Side-chain changes in a minibinder against a Clostridioides helix-turn-helix transcriptional regulator

The target was a helix-turn-helix transcriptional regulator from Clostridioides, or possibly one domain of it.

Target sequence: MDASQRIKYLRENMSMSQKELSEKANINTSVMNRIESGERAIRDDELIIFAKIFDVSTDYILGLSDTEKLNIDESYEFIDSLNSTDDIKELIKVVLSLDEETRDKMLKIAKVFVTEKNIEHNDN

Starting minibinder: SPGLFFEALQGIVDKMERKIKTAKEAKEHLASLEKGLAQAEALHEKLVKAGAAPIEITIAEYFVVIYQGLIFATEDYIKELEKAERAANGEN

Modelled complex:
């Protein structure tokens, strides 16, 4: 998935229209349509704006990890079936919006963080 | 970036601290989180043994790590609540 497809994916996953994204990003709607179709390159300043609006890294938008085509609906159904709270399910859905490399890096960092907390929380 | 995950996790913790104001309530919440962790660990083990799709295994790994993080935050919060409650009792 290239950056244009990823912007469209993120926008649709948030149930946002092209007009709504254009307004949030302060970009003309016709220009937004060309960005999403890949007919126009994404500028660096626009990339930063999109990252803030979608609450993701610029690296995720650029696809700097391996692009994998997820079956997002099947994955969301799996997450929704988990015996857990909505807060936790929504957090896992955010993880799915990230590329594979970013997901792998975050998991490693999270595991290290948990290990360090165990050391700090030794049986006092 | 990894920061987004940790910011969202902190949001869950902040919500818990707004709702739970006593050490007793926080310990009940901790017990619920420990059951959630056990379920997440069991799910992860089941998926690995079944040779489930890599994305499902990754989801289960995040499920475990999220519960571990919430447990640590809740344990810290319990210590703060107990300290505050002892101070209040010691003043009487």
């Amino acid at each position: 998935m290239d950056a244009s497809q990823r912007i469209k994916y993120l926008r649709e996953n948030m149930s946002m229209s092209q007009k709504e994204l254009s307004e949030k990003a302060n970009i003309n709607t016709s220009v937004m349509n060309r960005i999403e179709s890949g007919e126009r390159a994404i500028r660096d300043d626009e990339l930063i704006i999109f990252a803030k609006i979608f609450d993701v890294s610029t690296d995720y938008i650029l696809g700097l990890s391996d692009t994998e085509k997820l079956n997002i609906d099947e994955s969301y159904e799996f997450i929704d079936s988990l015996n857990s709270t909505d807060d936790i399910k929504e957090l896992i859905k955010v993880v799915l919006s990230l590329d594979e490399e970013t997901r792998d890096k975050m998991l490693k960092i999270a595991k290290v963080f948990v290990t360090e907390k165990n050391i700090e929380h030794n049986d006092n | 970036s990894p920061g987004l995950f940790f910011e969202a996790l902190q949001g869950i913790v902040d919500k818990m601290e707004r709702k739970i104001k006593t050490a007793k309530e926080a310990k009940e919440h901790l017990a619920s989180l420990e059951k959630g962790l056990a379920q997440a660990e069991a799910l992860h083990e089941k998926l690995v043994k079944a040779g489930a799709a890599p994305i499902e295994i990754t989801i289960a790994e995040y499920f475990v790590v999220i519960y571990q993080g919430l447990i640590f935050a809740t344990e810290d919060y319990i210590k703060e609540l107990e300290k505050a409650e002892r101070a209040a009792n010691g003043e009487n």

All structures and binding changes described here were predicted by computation, not observed in experiments.

The first step made Phe6→Asn/Tyr67→Thr in the starting binder. Phe6 had rested against the target's Ile109, Ala110 and Phe113, while Tyr67 had hydrogen-bonded to target Ser84 and leaned on Ile88. As far as predicted binding went, the pair was detrimental, so the start remained the current lead. Asn6 found no stable partner, and Thr67 only grazed Ile88. Uncovering hydrophobic surface was a plausible cost, though this step could not divide the blame.

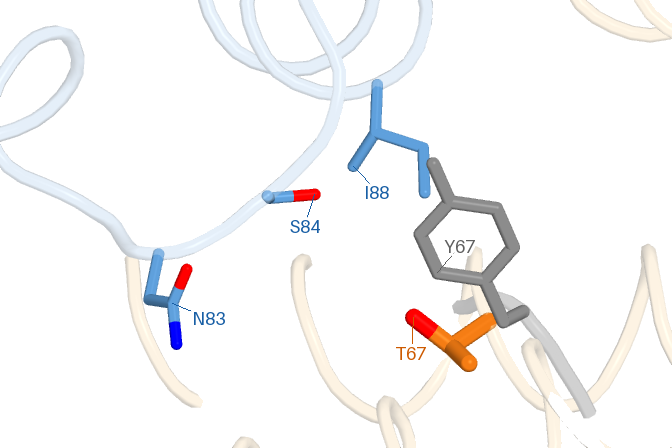
Tyr67→Thr near target Asn83, Ser84 and Ile88, with the old side chain gray, the new one orange and target residues blue. These views use one predicted model apiece and draw its polar contacts as dashes; the text goes by what most predictions agree on, which may be fewer bonds.

Phe72→Tyr added a hydroxyl to a ring lying against target Val114, Lys117 and Asn118. Its computed effect on binding was essentially null, and it was not kept. Tyr72 retained those neighbors and formed hydrogen bonds with target Asn118 and His121, which perhaps did little more than replace bonds to water.

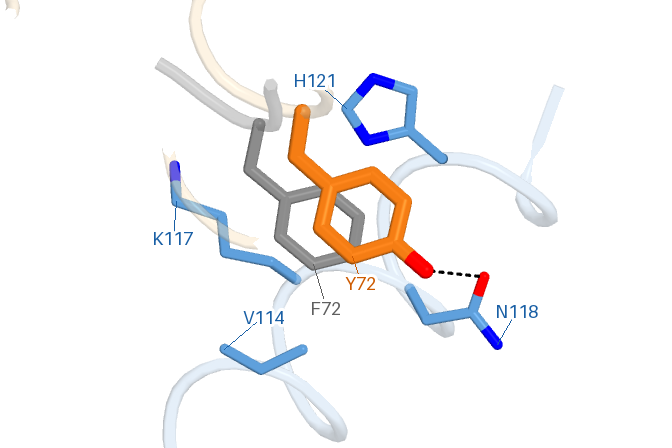
Phe72→Tyr beside target Val114, Lys117, Asn118 and His121.

Pro2→Gly altered the binder's N-terminal loop, where the proline had touched target Met106 and Ile109. When it was modeled, the complex was about as stable as before, and the current lead stood. Gly2 made no lasting contact, suggesting that the proline's packing had contributed little.

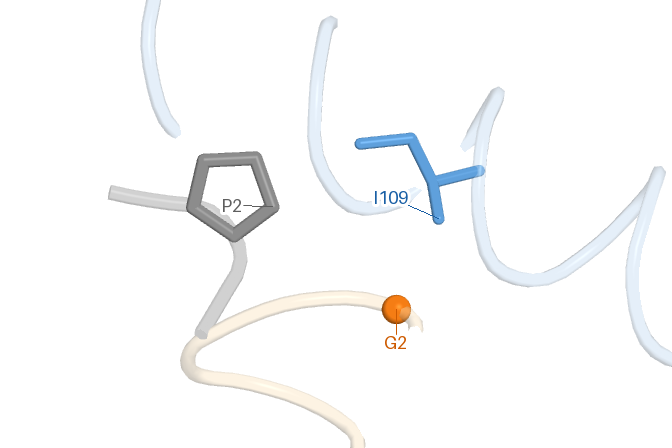
Pro2→Gly near target Ile109, with the old binder overlaid on the new pose.

Next came Leu43→Met/Tyr67→Arg. Leu43, in the binder's second helix, had just brushed target Phe78 and Leu82, and Tyr67 had engaged target Ser84 and Ile88. For binding, the combination was predicted to be detrimental, and it was dropped. Met43 settled against Leu82, while Arg67 bonded to Ser84 but left Ile88. A charge beside that hydrophobic residue may have been costly, although the methionine could also have been responsible.

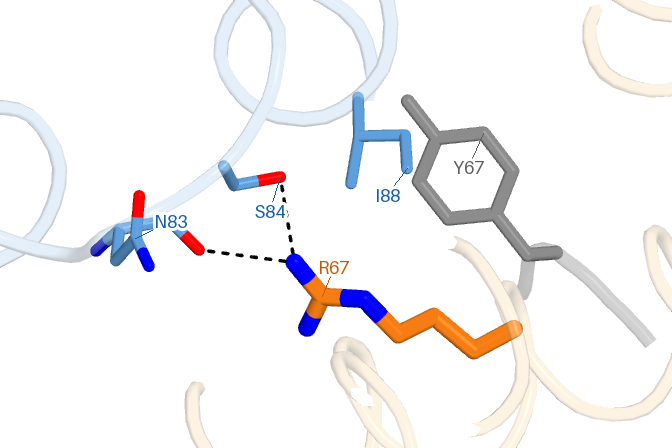
Tyr67→Arg with target Asn83, Ser84 and Ile88.

Val65→Met/Asp76→Asn changed two residues in the binder's third helix. Val65 had sat on target Ala110, and Asp76 had hydrogen-bonded to target His121. The predicted effect on binding was unfavorable, and neither change was retained. Met65 additionally reached target Leu107, but Asn76 let go of His121, and the binder's Phe6, Ile55 and Ile59 each lost a contact. The longer methionine may have disturbed the surrounding fit.

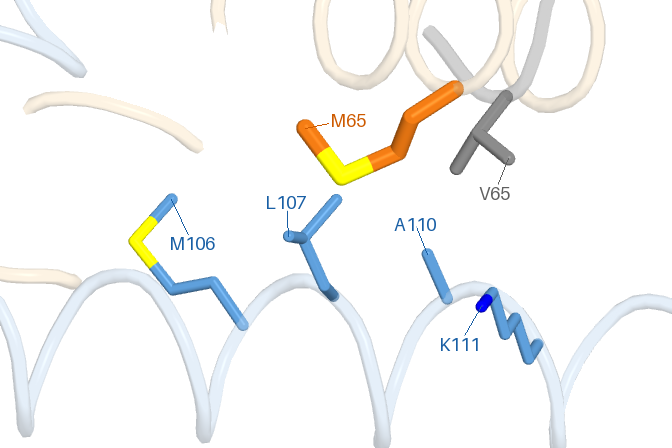
Val65→Met among target Met106, Leu107, Ala110 and Lys111.

Val65→Ala shortened the same side chain over target Ala110. In the model, the complex was destabilized, so valine stayed. Ala65 scarcely reached Ala110, and the binder shifted on the target. Valine's two methyl groups probably filled a shallow gap and helped seat the helix.

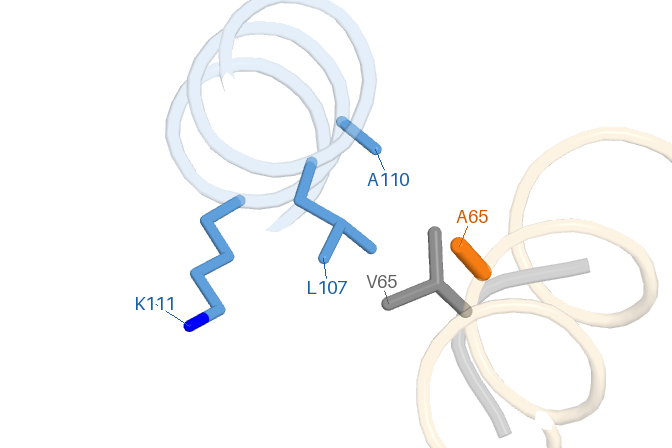
Val65→Ala opposite target Leu107, Ala110 and Lys111.

Tyr62→Asp replaced a third-helix ring that had nestled among target Val95, Met106 and Leu107 and hydrogen-bonded to the backbone of Arg103 and Leu107. In terms of expected binding, the change was detrimental and was set aside. Asp62 formed a salt bridge with Arg103, but the binder moved and lost packing elsewhere. A short, charged side chain apparently could not stand in for a ring in this greasy pocket.

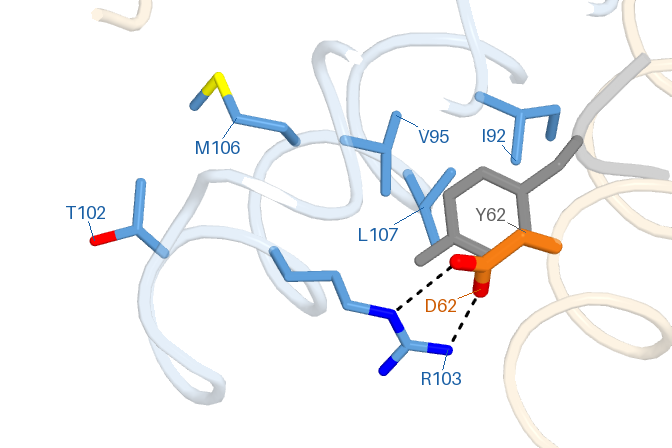
Tyr62→Asp with target Val95, Arg103, Met106 and Leu107.

In Leu4→His/Ile55→Asp, the first-helix leucine had no consistent target partner, whereas the third-helix isoleucine had lain against target Leu70 and Leu96. The computed effect on binding was strongly unfavorable, leaving the current lead in place. The variant could not be placed reliably on the target, so its contacts were unknown. A carboxylate facing two leucines was the likelier culprit, but it was not tested alone.

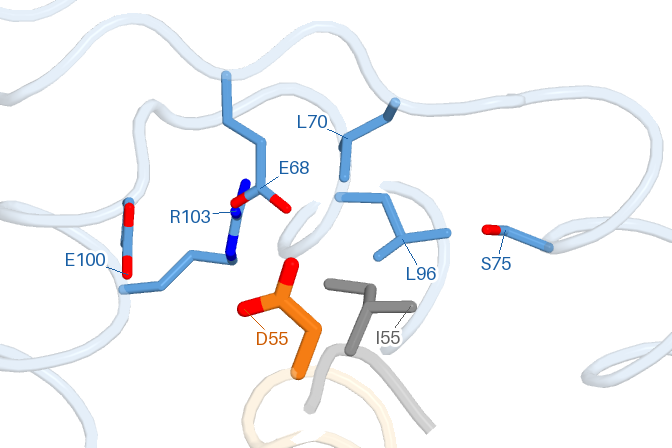
Ile55→Asp near target Leu70, Leu96, Glu68 and Glu100, with the variant overlaid on the earlier design's pose.

Val65→Trp/Asp76→Thr revisited the binder residues that had met target Ala110 and His121, respectively. When the pair was modeled, the complex was destabilized, and both changes were discarded. Trp65 still touched Ala110, but the binder shifted and Thr76 had no regular partner. The indole was probably too bulky, and losing the His121 hydrogen bond may have added to the cost.

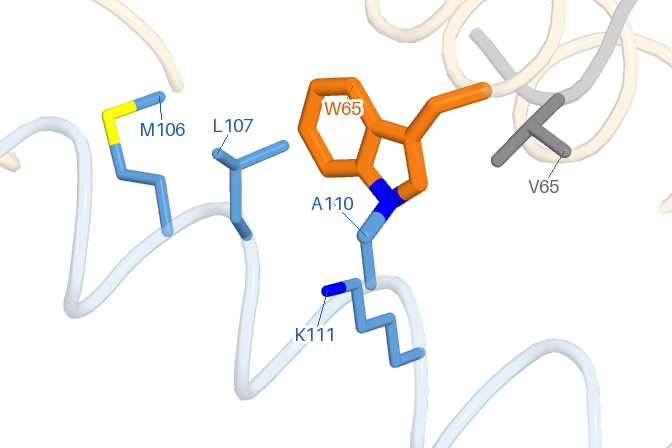
Val65→Trp against target Met106, Leu107, Ala110 and Lys111.

Tyr67→Thr, now alone, removed the ring that had contacted target Ser84 and Ile88. As far as modeled binding went, it was roughly neutral and was not adopted. Thr67 lost the hydrogen bond and only skimmed Ile88. This tolerance pointed to Phe6→Asn as the main liability in the first step.

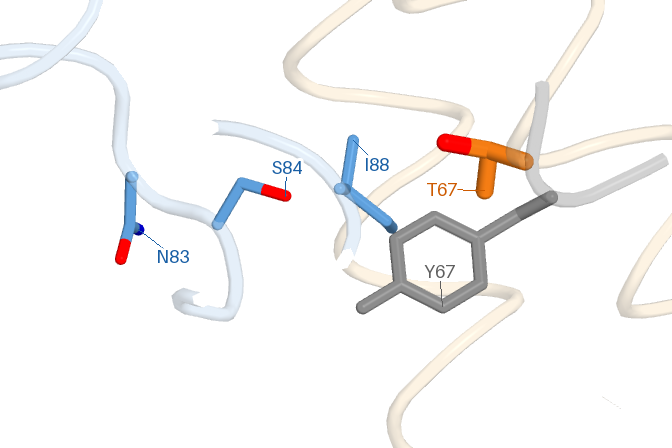
Tyr67→Thr beside target Asn83, Ser84 and Ile88.

Glu56→Lys/Tyr62→Phe reversed a third-helix charge next to target Phe78 and removed the hydroxyl from the ring in the target's Val95, Met106 and Leu107 pocket. The predicted effect on binding was favorable, and this variant became the current lead. Lys56 still lay on Phe78, and Phe62 filled the pocket without the backbone hydrogen bonds. Lysine may have better suited an aromatic neighbor in an acidic stretch of the target, but neither change was isolated.

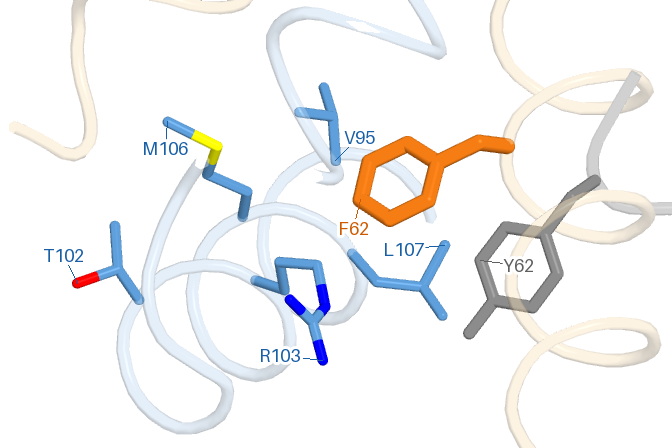
Tyr62→Phe among target Val95, Arg103, Met106 and Leu107.

Ile66→Thr put a smaller, more polar residue where the binder's third helix had met target Ile88, Leu91 and Ile92. The modeled complex was stabilized, and the change joined the current lead. Thr66 kept only Ile88, while binder Phe5 gained target Ala110 and binder Leu43 gained target Leu82. The local contacts did not explain the improvement, though less bulk may have let other residues settle.

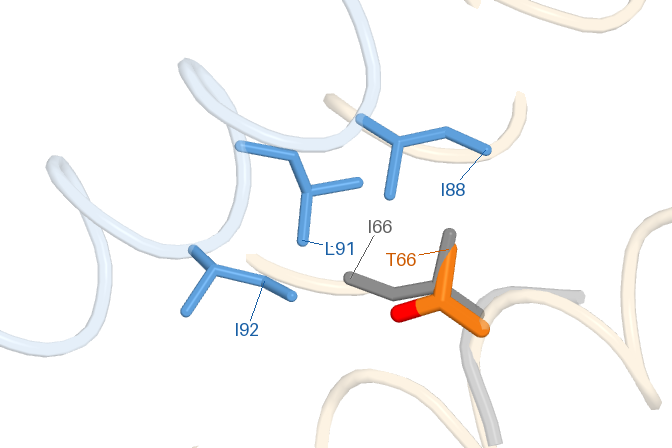
Ile66→Thr facing target Ile88, Leu91 and Ile92.

Pro2→Phe/Ile12→Tyr introduced two aromatic rings. Pro2 had touched target Ile109, and first-helix Ile12 had rested on target Asp87, Ile88 and Leu91. For predicted binding, the pair was detrimental and went no further. Phe2 stayed on Ile109, but Tyr12 lost Leu91, and binder Thr66 came away from Ile88. Tyrosine may have fitted poorly where a compact, branched residue had sat.

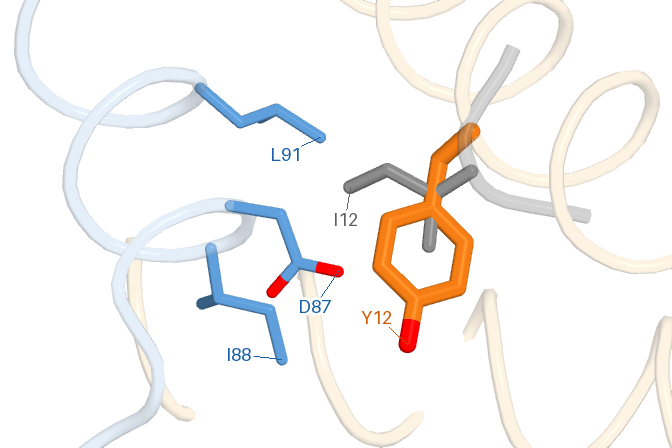
Ile12→Tyr near target Asp87, Ile88 and Leu91.

Lys56→Arg/Phe72→Tyr followed. Lys56 had contacted target Phe78, and Phe72 had lain along target Val114, Lys117, Asn118 and His121. The computed effect on binding was about nil, so the current lead was unchanged. Arg56 held on to Phe78, while Tyr72 gave up Val114 and hydrogen-bonded to Asn118. Preserving the positive charge and the ring was presumably enough.

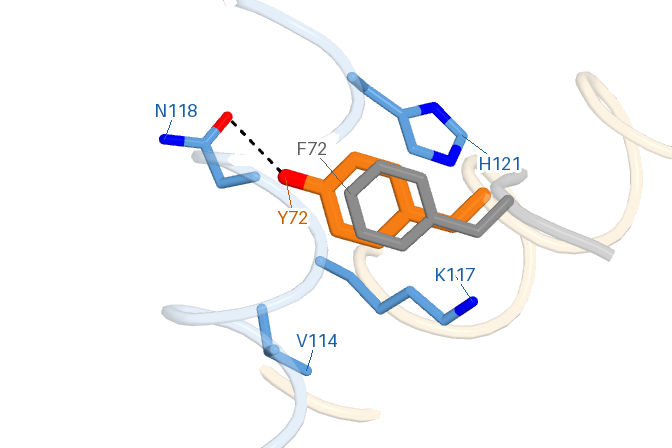
Phe72→Tyr alongside target Val114, Lys117, Asn118 and His121.

Ile59→Thr/Glu61→Met again altered the binder's third helix. Ile59 had nestled among target Phe78, Ile79 and Leu96, and Glu61 had touched target Leu107 and formed a salt bridge with Lys111. When the pair was modeled, the complex was greatly destabilized, and the variant was dropped. Both new residues kept the same neighbors, but the salt bridge disappeared, as did the hydrogen bond from binder Gln39 to target Asn83. A hydroxyl in a hydrophobic cluster, the lost charge pair, or both could have been responsible.

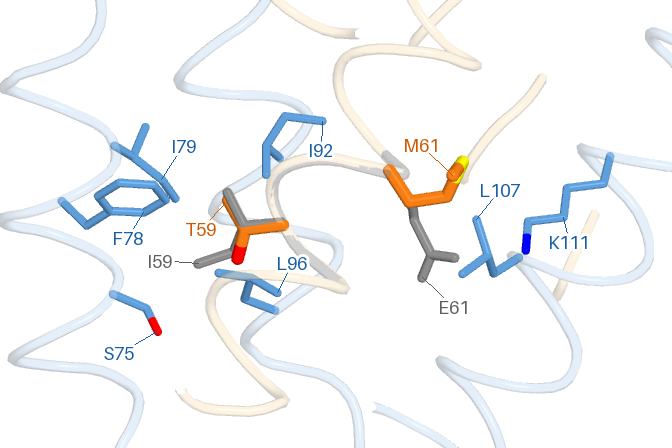
Ile59→Thr/Glu61→Met with target Phe78, Ile79, Leu96, Leu107 and Lys111, the old binder overlaid on the new pose.

Ala8→Leu/Phe62→Tyr enlarged a first-helix residue that had touched target Leu91 and restored the hydroxyl on the ring among target Ile92, Val95, Met106 and Leu107. As far as predicted binding went, the pair was beneficial, and both changes entered the current lead. Leu8 spanned target Leu91 and Val94, and Tyr62 regained its hydrogen bonds to the target backbone. Since the opposite change at position 62 had also accompanied a gain, leucine's wider hydrophobic coverage seemed the likelier cause, though this was unproven.

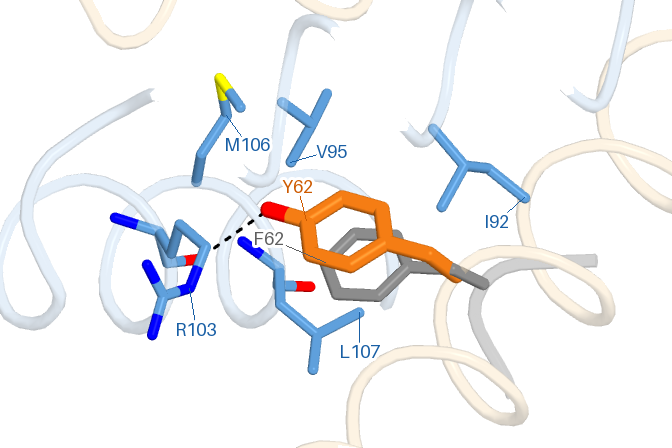
Phe62→Tyr with target Ile92, Val95, Arg103, Met106 and Leu107.

Leu9→Val/Tyr62→Phe trimmed a first-helix residue that had hardly reached target Leu91 and replaced the tyrosine bonded to the backbone of target Arg103 and Leu107. The expected effect on binding was close to null, and neither change was kept. Val9 remained marginal, and Phe62 occupied the pocket without hydrogen bonds. Unless the two changes offset each other, the ring mattered more than its hydroxyl.

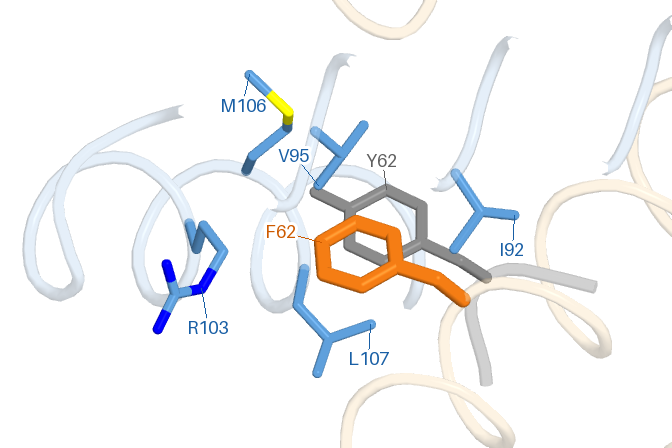
Tyr62→Phe beside target Ile92, Val95, Arg103, Met106 and Leu107.

The best design overall carried Ala8→Leu/Glu56→Lys/Ile66→Thr, with tyrosine back at position 62, and ranked far above the start in predicted binding. Its sequence was: SPGLFFELLQGIVDKMERKIKTAKEAKEHLASLEKGLAQAEALHEKLVKAGAAPIKITIAEYFVVTYQGLIFATEDYIKELEKAERAANGEN

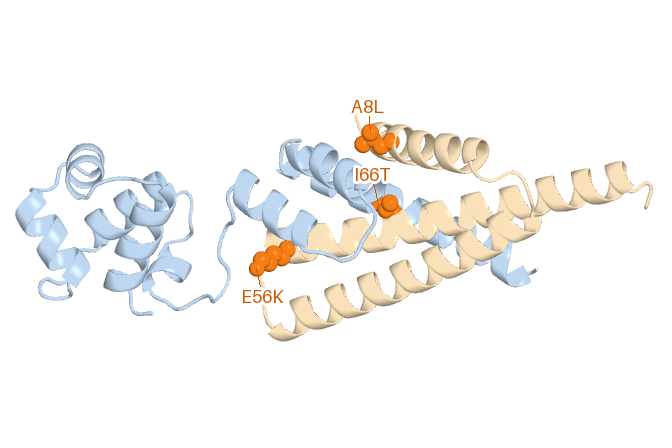
The whole final complex, with the target pale blue, the binder pale orange and side chains that differ from the start as orange spheres.

For this target, the predictions favored a mostly hydrophobic face built from the binder's first and third helices. They preferred an aromatic ring at binder position 62 for the target's Val95, Met106 and Leu107 pocket, another at 6 for target Ile109 and Phe113, and a valine-sized residue at 65 over target Ala110. On the weaker evidence of paired changes, they also favored aliphatic side chains at binder positions 8, 12, 55 and 59, lysine or arginine at 56 beside target Phe78, glutamate at 61 opposite target Lys111, and aspartate at 76. Threonine outranked isoleucine at binder position 66, so more hydrophobic bulk was not always preferred.

The predictions disfavored aspartate in the hydrophobic patches and alanine at binder position 65, along with variants carrying large residues at 12 or 65 or arginine at 67. Extra hydrogen bonds from the binder's rings at 62, 67 and 72 appeared to matter less than a snug fit to the target's nonpolar surface.